Biochemist: This site on a Kitasatospora HAD family hydrolase mixes leucines and phenylalanines with arginines and acidic residues. How does an 81-residue minibinder cover the grease while accommodating the charges?

The target is: MTPAPAGAAFFDVDETLIAIQSMPRFLRHHFAASGRPSSAFADAVAELRALAARGVPRAEVSQAYYRHFAGSDVKEVAEQGRDWFASELVGDRLFLPGTLRAFREHADSGRPTVLVSGSLPPCLHPLAELLGATAVICAEPEEAEGRYTGGLVRAMIGPDKADAVLRFTRERGIRRADCHAYGDHGSDLPMLRAVGHPVVVGDDPTLRDAPDAAGWPRLPGVAAG

The starting binder is: MSREERLRRVIRILRKAIILLMEKKVGAGELYRVFISYMTDPNKKPELTDEEKAVVRRGLDKVAERHGESERIRELRRALE

Predicted structure:
């Protein structure tokens, strides 16, 4: 009888596993698929950036993002997500190779592999299907009668990510001390602190300069700038 | 082998190939479209066609050309036989 491998591996997605920010790229795709002009997308991004620059909490910026999907058919947006993801795979730069290799190695060892992200199901489900991820724990946009309302049930940011790790491990009898977590930004600190084997991806100062992170292993990430 | 087991085997081969291409910075869009056809079409025969095998082989050949033949590549070539 072969013993089960110890632990699970938790991955932030944007700028950790993939080299891009899925949410603004998918929003551009959504506007295009909806027949909206490119200026409408530029205006939406400027609005979101202005909110972030004013120091509006990230959950509130996330809420503003999801308002752009109000009224959209959930199944149609899921199809857009598959089309968008296929378009990102045409090039050779979607994945951060070091983090992708880590994901593959955990999966090959039989460990549960879990995506933990503030991004949305249409972006994340195609990725999880491709990678064979065990679970996706992500933002939960509000739905009613097959359509997005524009509301947000759960943001999956900061402490929410730590809670996700605690729940996943408790439900499966997994020791957090045996788990790995991968993140690129200070907002990932709660998740990274929740496991025995945190890994820092890239050089973002909000994580790099955190006192806890000084001794944590690192992988190459997206170049600053 | 059941239809479901054969389908899982095909999907696993395609997944491994796509992940290899992405690790080695070779684009995988064409191969991904093959992958998704197996994931979304309930009537898909759970066996790679010669044309689909050719898509996989072209991707593997690009990796081998840039990075050399490897055991991961050889294993995938054997899986396509």
């Amino acid at each position: 009888m072969t013993p089960a491998p110890a632990g699970a591996a938790f991955f932030d997605v944007d700028e950790t596993l993939i080299a891009i920010q899925s949410m603004p790229r998918f929003l551009r795709h959504h506007f295009a698929a909806s027949g909206r002009p490119s200026s409408a997308f530029a205006d939406a991004v400027a609005e979101l950036r202005a909110l972030a620059a004013r120091g509006v909490p990230r959950a509130e910026v996330s809420q503003a993002y999801y308002r752009h999907f109000a009224g959209s058919d959930v199944k149609e947006v899921a199809e857009q997500g598959r089309d968008w993801f296929a378009s990102e795979l045409v090039g050779d730069r979607l994945f951060l190779p070091g983090t992708l290799r880590a994901f593959r190695e955990h999966a090959d060892s039989g460990r549960p592999t879990v995506l933990v992200s503030g991004s949305l199901p249409p972006c994340l489900h195609p990725l999880a299907e491709l990678l064979g991820a065990t679970a996706v724990i992500c933002a939960e946009p509000e739905e009613a009668e097959g359509r997005y309302t524009g509301g947000l049930v759960r943001a999956m940011i900061g402490p929410d990510k730590a809670d996700a790790v605690l729940r996943f491990t408790r439900e499966r009898g997994i020791r957090r001390a045996d788990c790995h977590a991968y993140g690129d930004h200070g907002s990932d600190l709660p998740m990274l602190r929740a496991v025995g084997h945190p890994v820092v991806v890239g050089d973002d100062p909000t994580l790099r300069d955190a006192p806890d992170a000084a001794g944590w292993p690192r992988l190459p990430g997206v170049a600053a700038g | 082998m059941s239809r479901e087991e054969r389908l899982r085997r095909v999907i696993r081969i395609l997944r491994k190939a796509i992940i290899l291409l992405m690790e080695k910075k070779v684009g995988a869009g064409e191969l991904y479209r093959v992958f998704i056809s197996y994931m979304t079409d309930p009537n898909k025969k759970p066996e790679l066609t010669d044309e689909e095998k050719a898509v996989v082989r072209r991707g593997l050949d690009k990796v081998a050309e840039r990075h050399g033949e490897s055991e991961r590549i050889r294993e995938l070539r054997r899986a396509l036989e």

Structural biologist: Every structure and outcome here is computed, not measured. Binder helices 1 and 2 lie across target L89, F95, L100, L130 and L131, while binder E23 pairs with target R104. Each step is compared with the incumbent, the best design so far.

Biochemist: First, A28M. Binder loop residue A28 shares a backbone hydrogen bond with target L89. Would this swap improve our hit?

Structural biologist: No, the prediction is a lateral move. The pose shifts, M28 has no steady contact, and binder R15 reaches target L89 and V90, perhaps compensating.

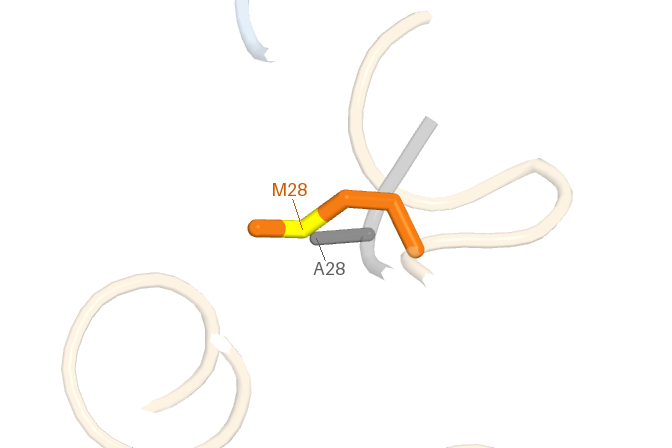
A28M, with the old binder overlaid on the new pose: old side chain gray, new orange, and no target residue (blue in other close-ups) near enough to draw. The close-ups each come from a single predicted structure, whose polar contacts are dashed; the text follows the consensus of the predictions, so the two can differ.

Biochemist: R15E, K25A and M39I? Binder R15, in helix 1, hydrogen-bonds to the target backbone at E129 and L130; K25 touches target P97, and M39 target E129. Is this variant preferred?

Structural biologist: No, the incumbent is predicted to bind far better. No reliable pose emerges. Glutamate cannot donate arginine's hydrogen bonds, though any of the mutations could contribute.

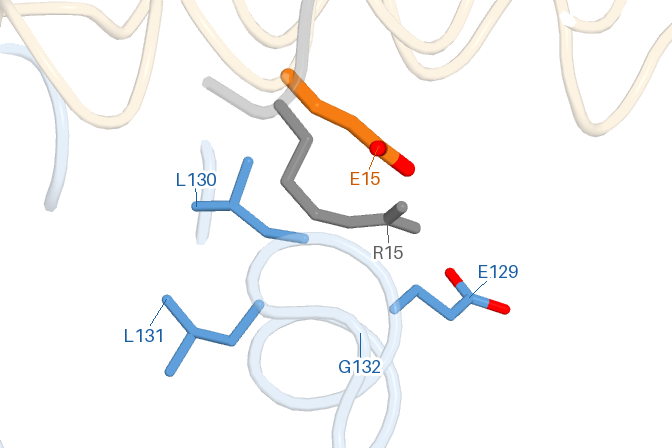
R15E beside target E129, L130, L131 and G132.

Biochemist: K16R changes a helix 1 residue without steady contact, and K25I the loop lysine against target P97. Weaker or stronger together?

Structural biologist: Much weaker, by prediction, with no convincing pose. The contacts don't explain why.

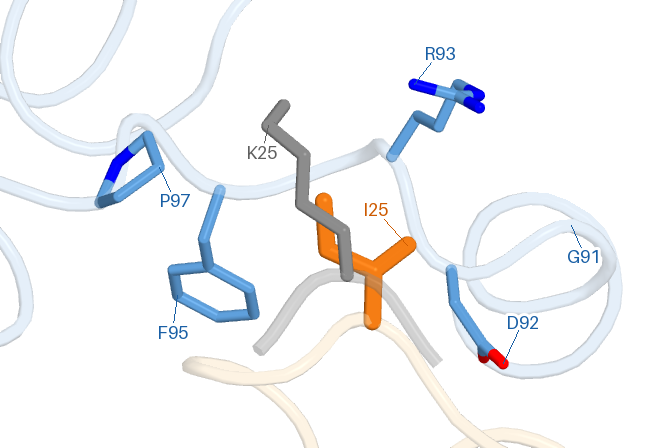
K25I near target D92, R93, F95 and P97.

Biochemist: In helix 1, I18 rests on target L130, and M22 on L89 and F95. Do I18R and M22N make a better binder?

Structural biologist: No, a far worse one is predicted, without a settled pose. Polar groups probably suit this hydrophobic patch poorly, since burying them costs their hydration.

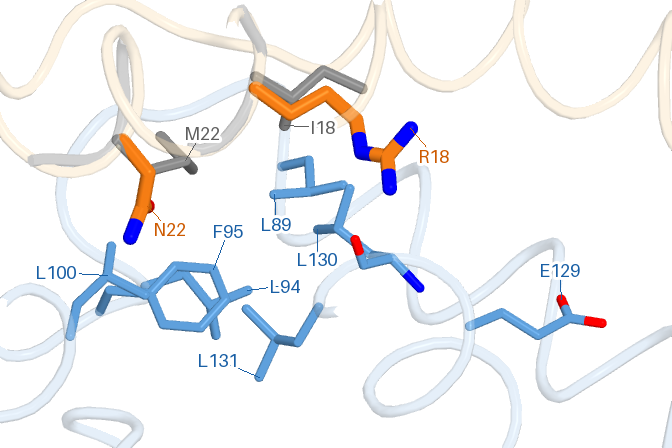
I18R and M22N, overlaid on the earlier pose, near target L89, F95 and L130.

Biochemist: R15W and M39I replace the binder's backbone-binding arginine and its helix 2 methionine against target E129. An improvement?

Structural biologist: No, a large predicted setback, with no dependable placement. Tryptophan may lack arginine's flexible reach, but M39I isn't tested alone.

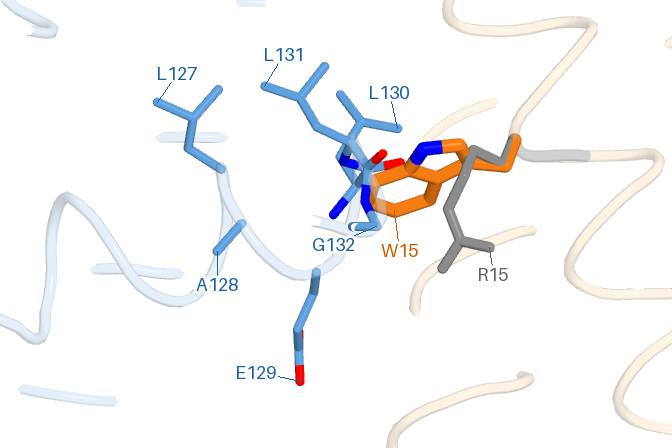
R15W, overlaid on the earlier pose, near target E129 through G132.

Biochemist: Would R15P alone, at that same contact with target E129 and L130, be preferred?

Structural biologist: No, predicted binding heavily favors the incumbent, and the variant's pose is unresolved. Proline offers no hydrogen-bond donor and may also distort helix 1.

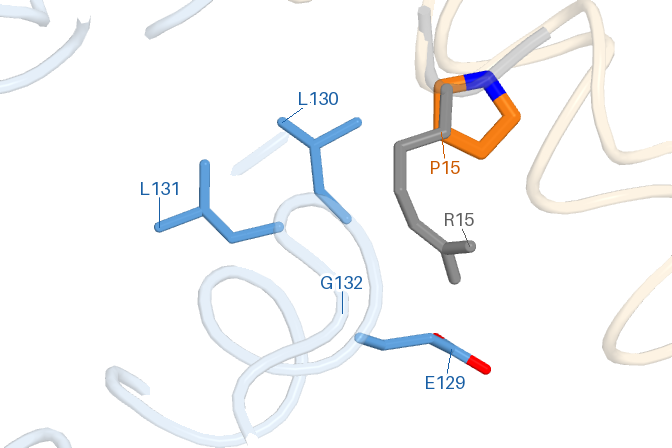
R15P beside target E129 through G132.

Biochemist: R15W with A28K changes both that arginine and the loop residue bonded to target L89. A weaker or stronger partner?

Structural biologist: Far weaker, the prediction suggests, again without a credible pose. Losing arginine is the common thread, plausibly because it satisfies exposed carbonyls where a target helix ends.

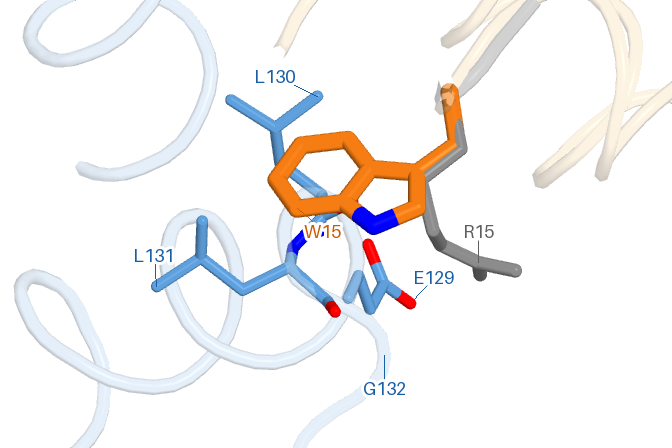
R15W, placed on the earlier pose, facing target E129 through G132.

Biochemist: Binder F35, in helix 2, lies against target E129 and L130. Does F35D make it better?

Structural biologist: No, worse in the prediction. The binder sits differently, with D35 just grazing target R104. Repulsion from E129 may disfavor the original arrangement.

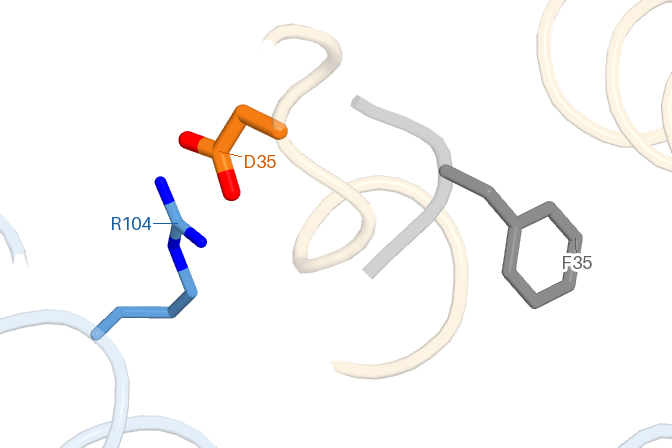
F35D near target R104, with the old binder overlaid on the new pose.

Biochemist: Would F35S, removing the same ring from target E129 and L130, improve our hit?

Structural biologist: Yes, a predicted improvement, and it becomes the incumbent. S35 makes no steady contact, so contacts don't explain the gain. It does suggest that aspartate's problem is its charge rather than the missing ring.

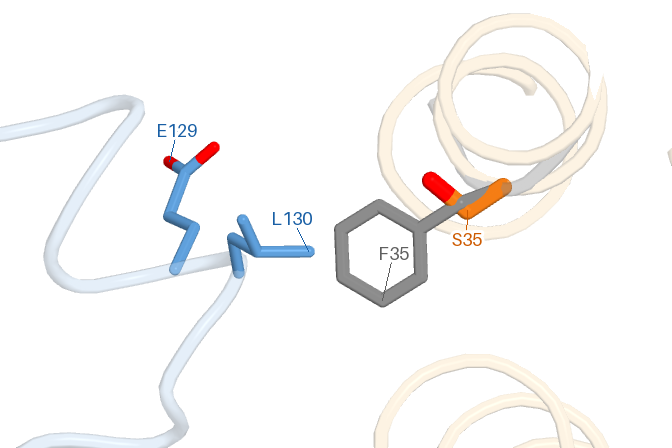
F35S beside target E129 and L130.

Biochemist: Now R15F, M22E and R72W. R15 holds the target's helix end, M22 touches target L89, D92 and F95, and R72, in helix 4, adjoins the like-charged target R104. Is this preferred?

Structural biologist: No, the incumbent's modelled binding is far better. In a shifted pose, F15 meets target L100 and L130, E22 meets P97, and W72 meets R101. Binder E23 gains a salt bridge to R101 but leaves L100, while I18 and K25 lose their contacts. Lost hydrogen bonds and a charge beside the hydrophobic patch could both matter.

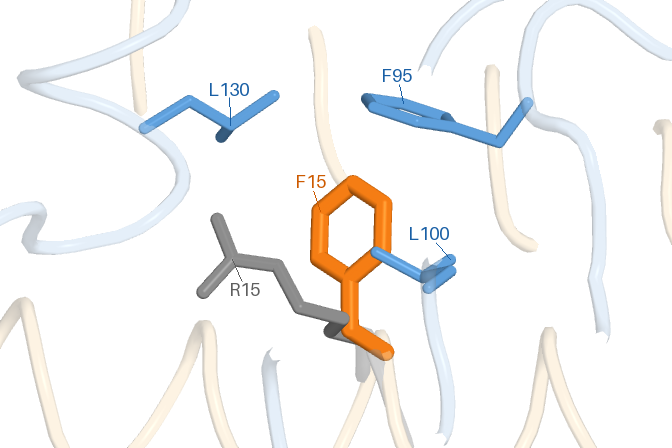
R15F near target F95, L100 and L130, with the old binder overlaid on the new pose.

Biochemist: M22N, E23W and G27K? Besides that methionine, these replace the helix 1 glutamate paired with target R104 and a loop glycine skimming target L89 through D92. Weaker or stronger?

Structural biologist: Much weaker, as computed, with no trustworthy pose. Losing the salt bridge is one plausible cause, but nothing here isolates it.

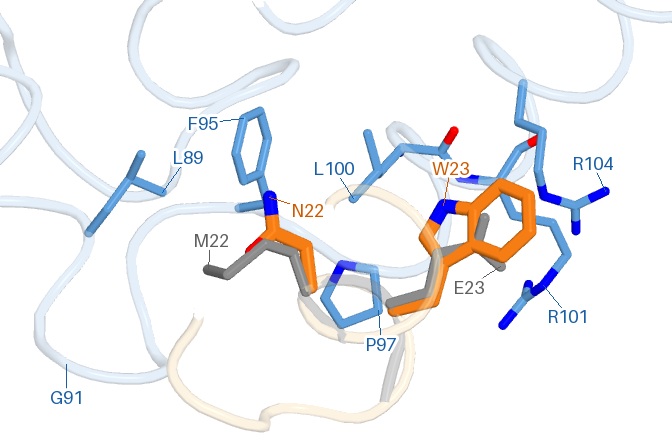
M22N and E23W, overlaid on the earlier pose, near target L89, F95, R101 and R104.

Biochemist: Does M22A alone, shortening the side chain against target L89, D92 and F95, make a better binder?

Structural biologist: No, a worse one is expected. A22 retains only F95, probably leaving the patch less well covered.

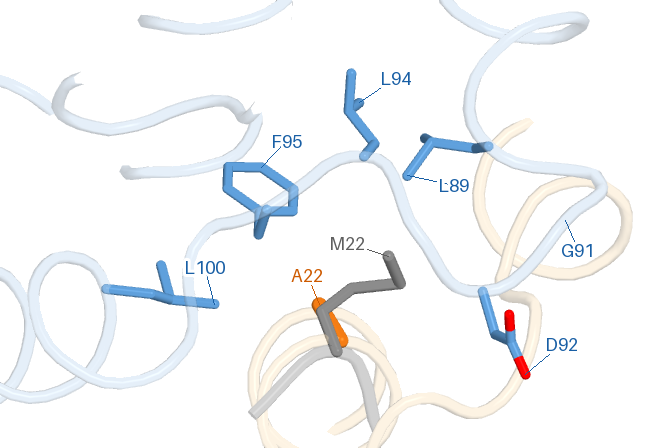
M22A near target L89, D92 and F95.

Biochemist: Would M22A together with K25I, at the lysine touching target P97, improve on the incumbent?

Structural biologist: Yes, predicted binding improves, and both mutations carry forward. A22 still touches F95, while I25 spans target D92, R93 and P97. Since M22A alone loses, K25I makes the difference here, perhaps by supplying packing beside the shortened residue.

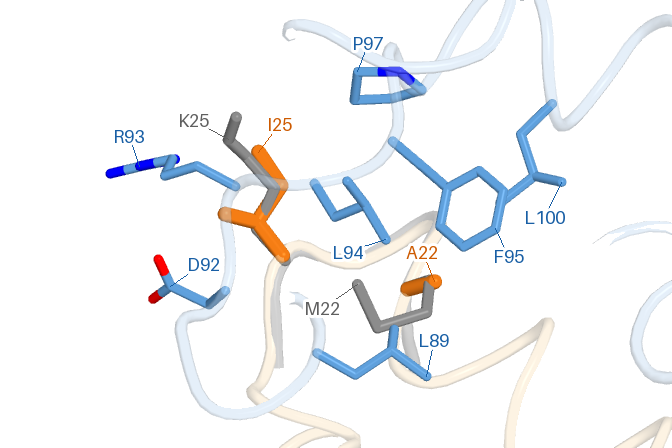
M22A and K25I near target D92, R93, F95 and P97.

Biochemist: Next, K16R and K24F in helix 1, with S35F. None of the outgoing residues has a steady target contact. Would this be preferred?

Structural biologist: Yes, it is predicted to bind better and becomes the incumbent. F35 again meets target E129 and L130, and binder E23 adds a salt bridge to R101. R16 and F24 have no steady contacts. No single mutation earns the credit, especially as removing F35 helps in the earlier background.

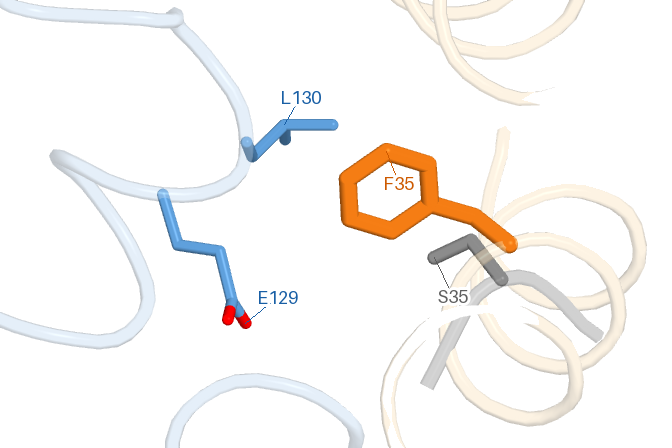
S35F beside target E129 and L130.

Biochemist: A22Y and I25K? Binder A22 touches target F95, and I25 now touches D92 and P97. Weaker or stronger?

Structural biologist: Apparently neither, by prediction, so the incumbent stays. Y22 contacts L89, D92 and F95 and hydrogen-bonds to L89's backbone; K25 keeps P97 and bonds to D92's backbone. Binder G29 loses its backbone bond to L89, possibly offsetting those gains.

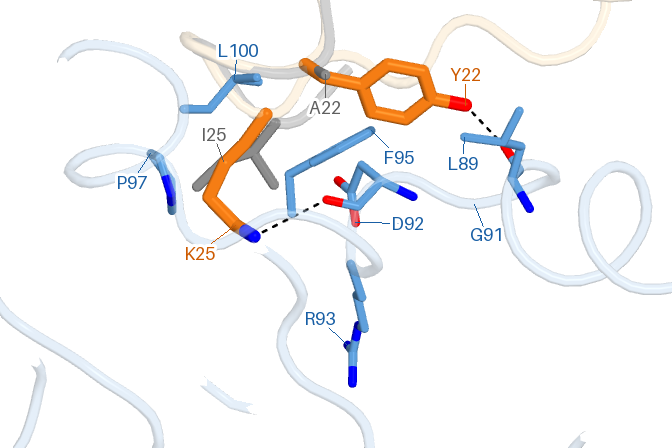
A22Y and I25K near target L89, D92, F95 and P97.

Biochemist: Binder E23 lies against target L100 and forms salt bridges with R101 and R104. Does E23A make it better?

Structural biologist: No, far worse in the prediction, with no reliable pose. Alanine can neither reach nor neutralize those arginines, which suggests that the glutamate is an anchor.

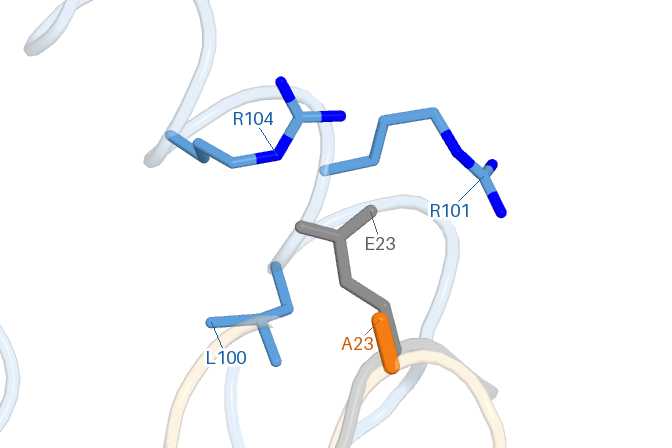
E23A, overlaid on the earlier pose, near target L100, R101 and R104.

Biochemist: Which design comes out best overall?

Structural biologist: The one carrying K16R, M22A, K24F and K25I, with F35 restored. Its predicted binding is far better than the starting design's, and its interface is confidently modelled.

Its sequence is: MSREERLRRVIRILRRAIILLAEFIVGAGELYRVFISYMTDPNKKPELTDEEKAVVRRGLDKVAERHGESERIRELRRALE

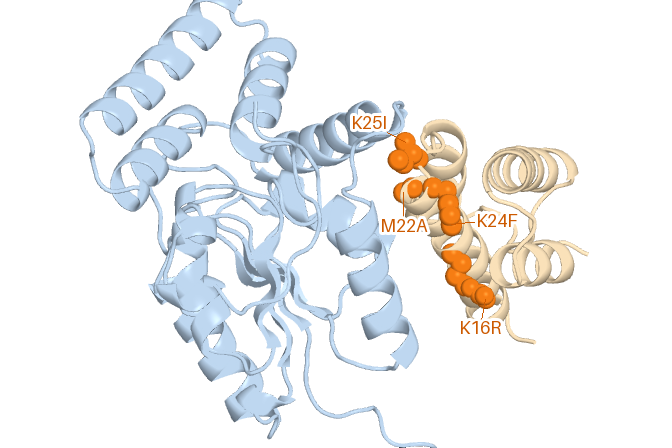
The final complex, with the target pale blue, the binder pale orange and side chains differing from the start as orange spheres.

Biochemist: So what does this target want from a binder?

Structural biologist: The predictions favor a hydrophobic center with two polar anchors: arginine at binder position 15 for the target backbone at E129 and L130, and glutamate at 23 for target R101 and R104. Binder I18, I19 and Y32 cover the target's leucines, and G29 bonds to L89's backbone, though none is tested alone.

Positions 22 and 25 are best chosen together: methionine or tyrosine at 22 works with lysine at 25, while alanine fares better with isoleucine. Position 35 accepts phenylalanine or serine, depending on background. The predictions argue against replacing either anchor, placing aspartate at 35 near target E129 and, less certainly, putting charged or small polar side chains at 18 and 22.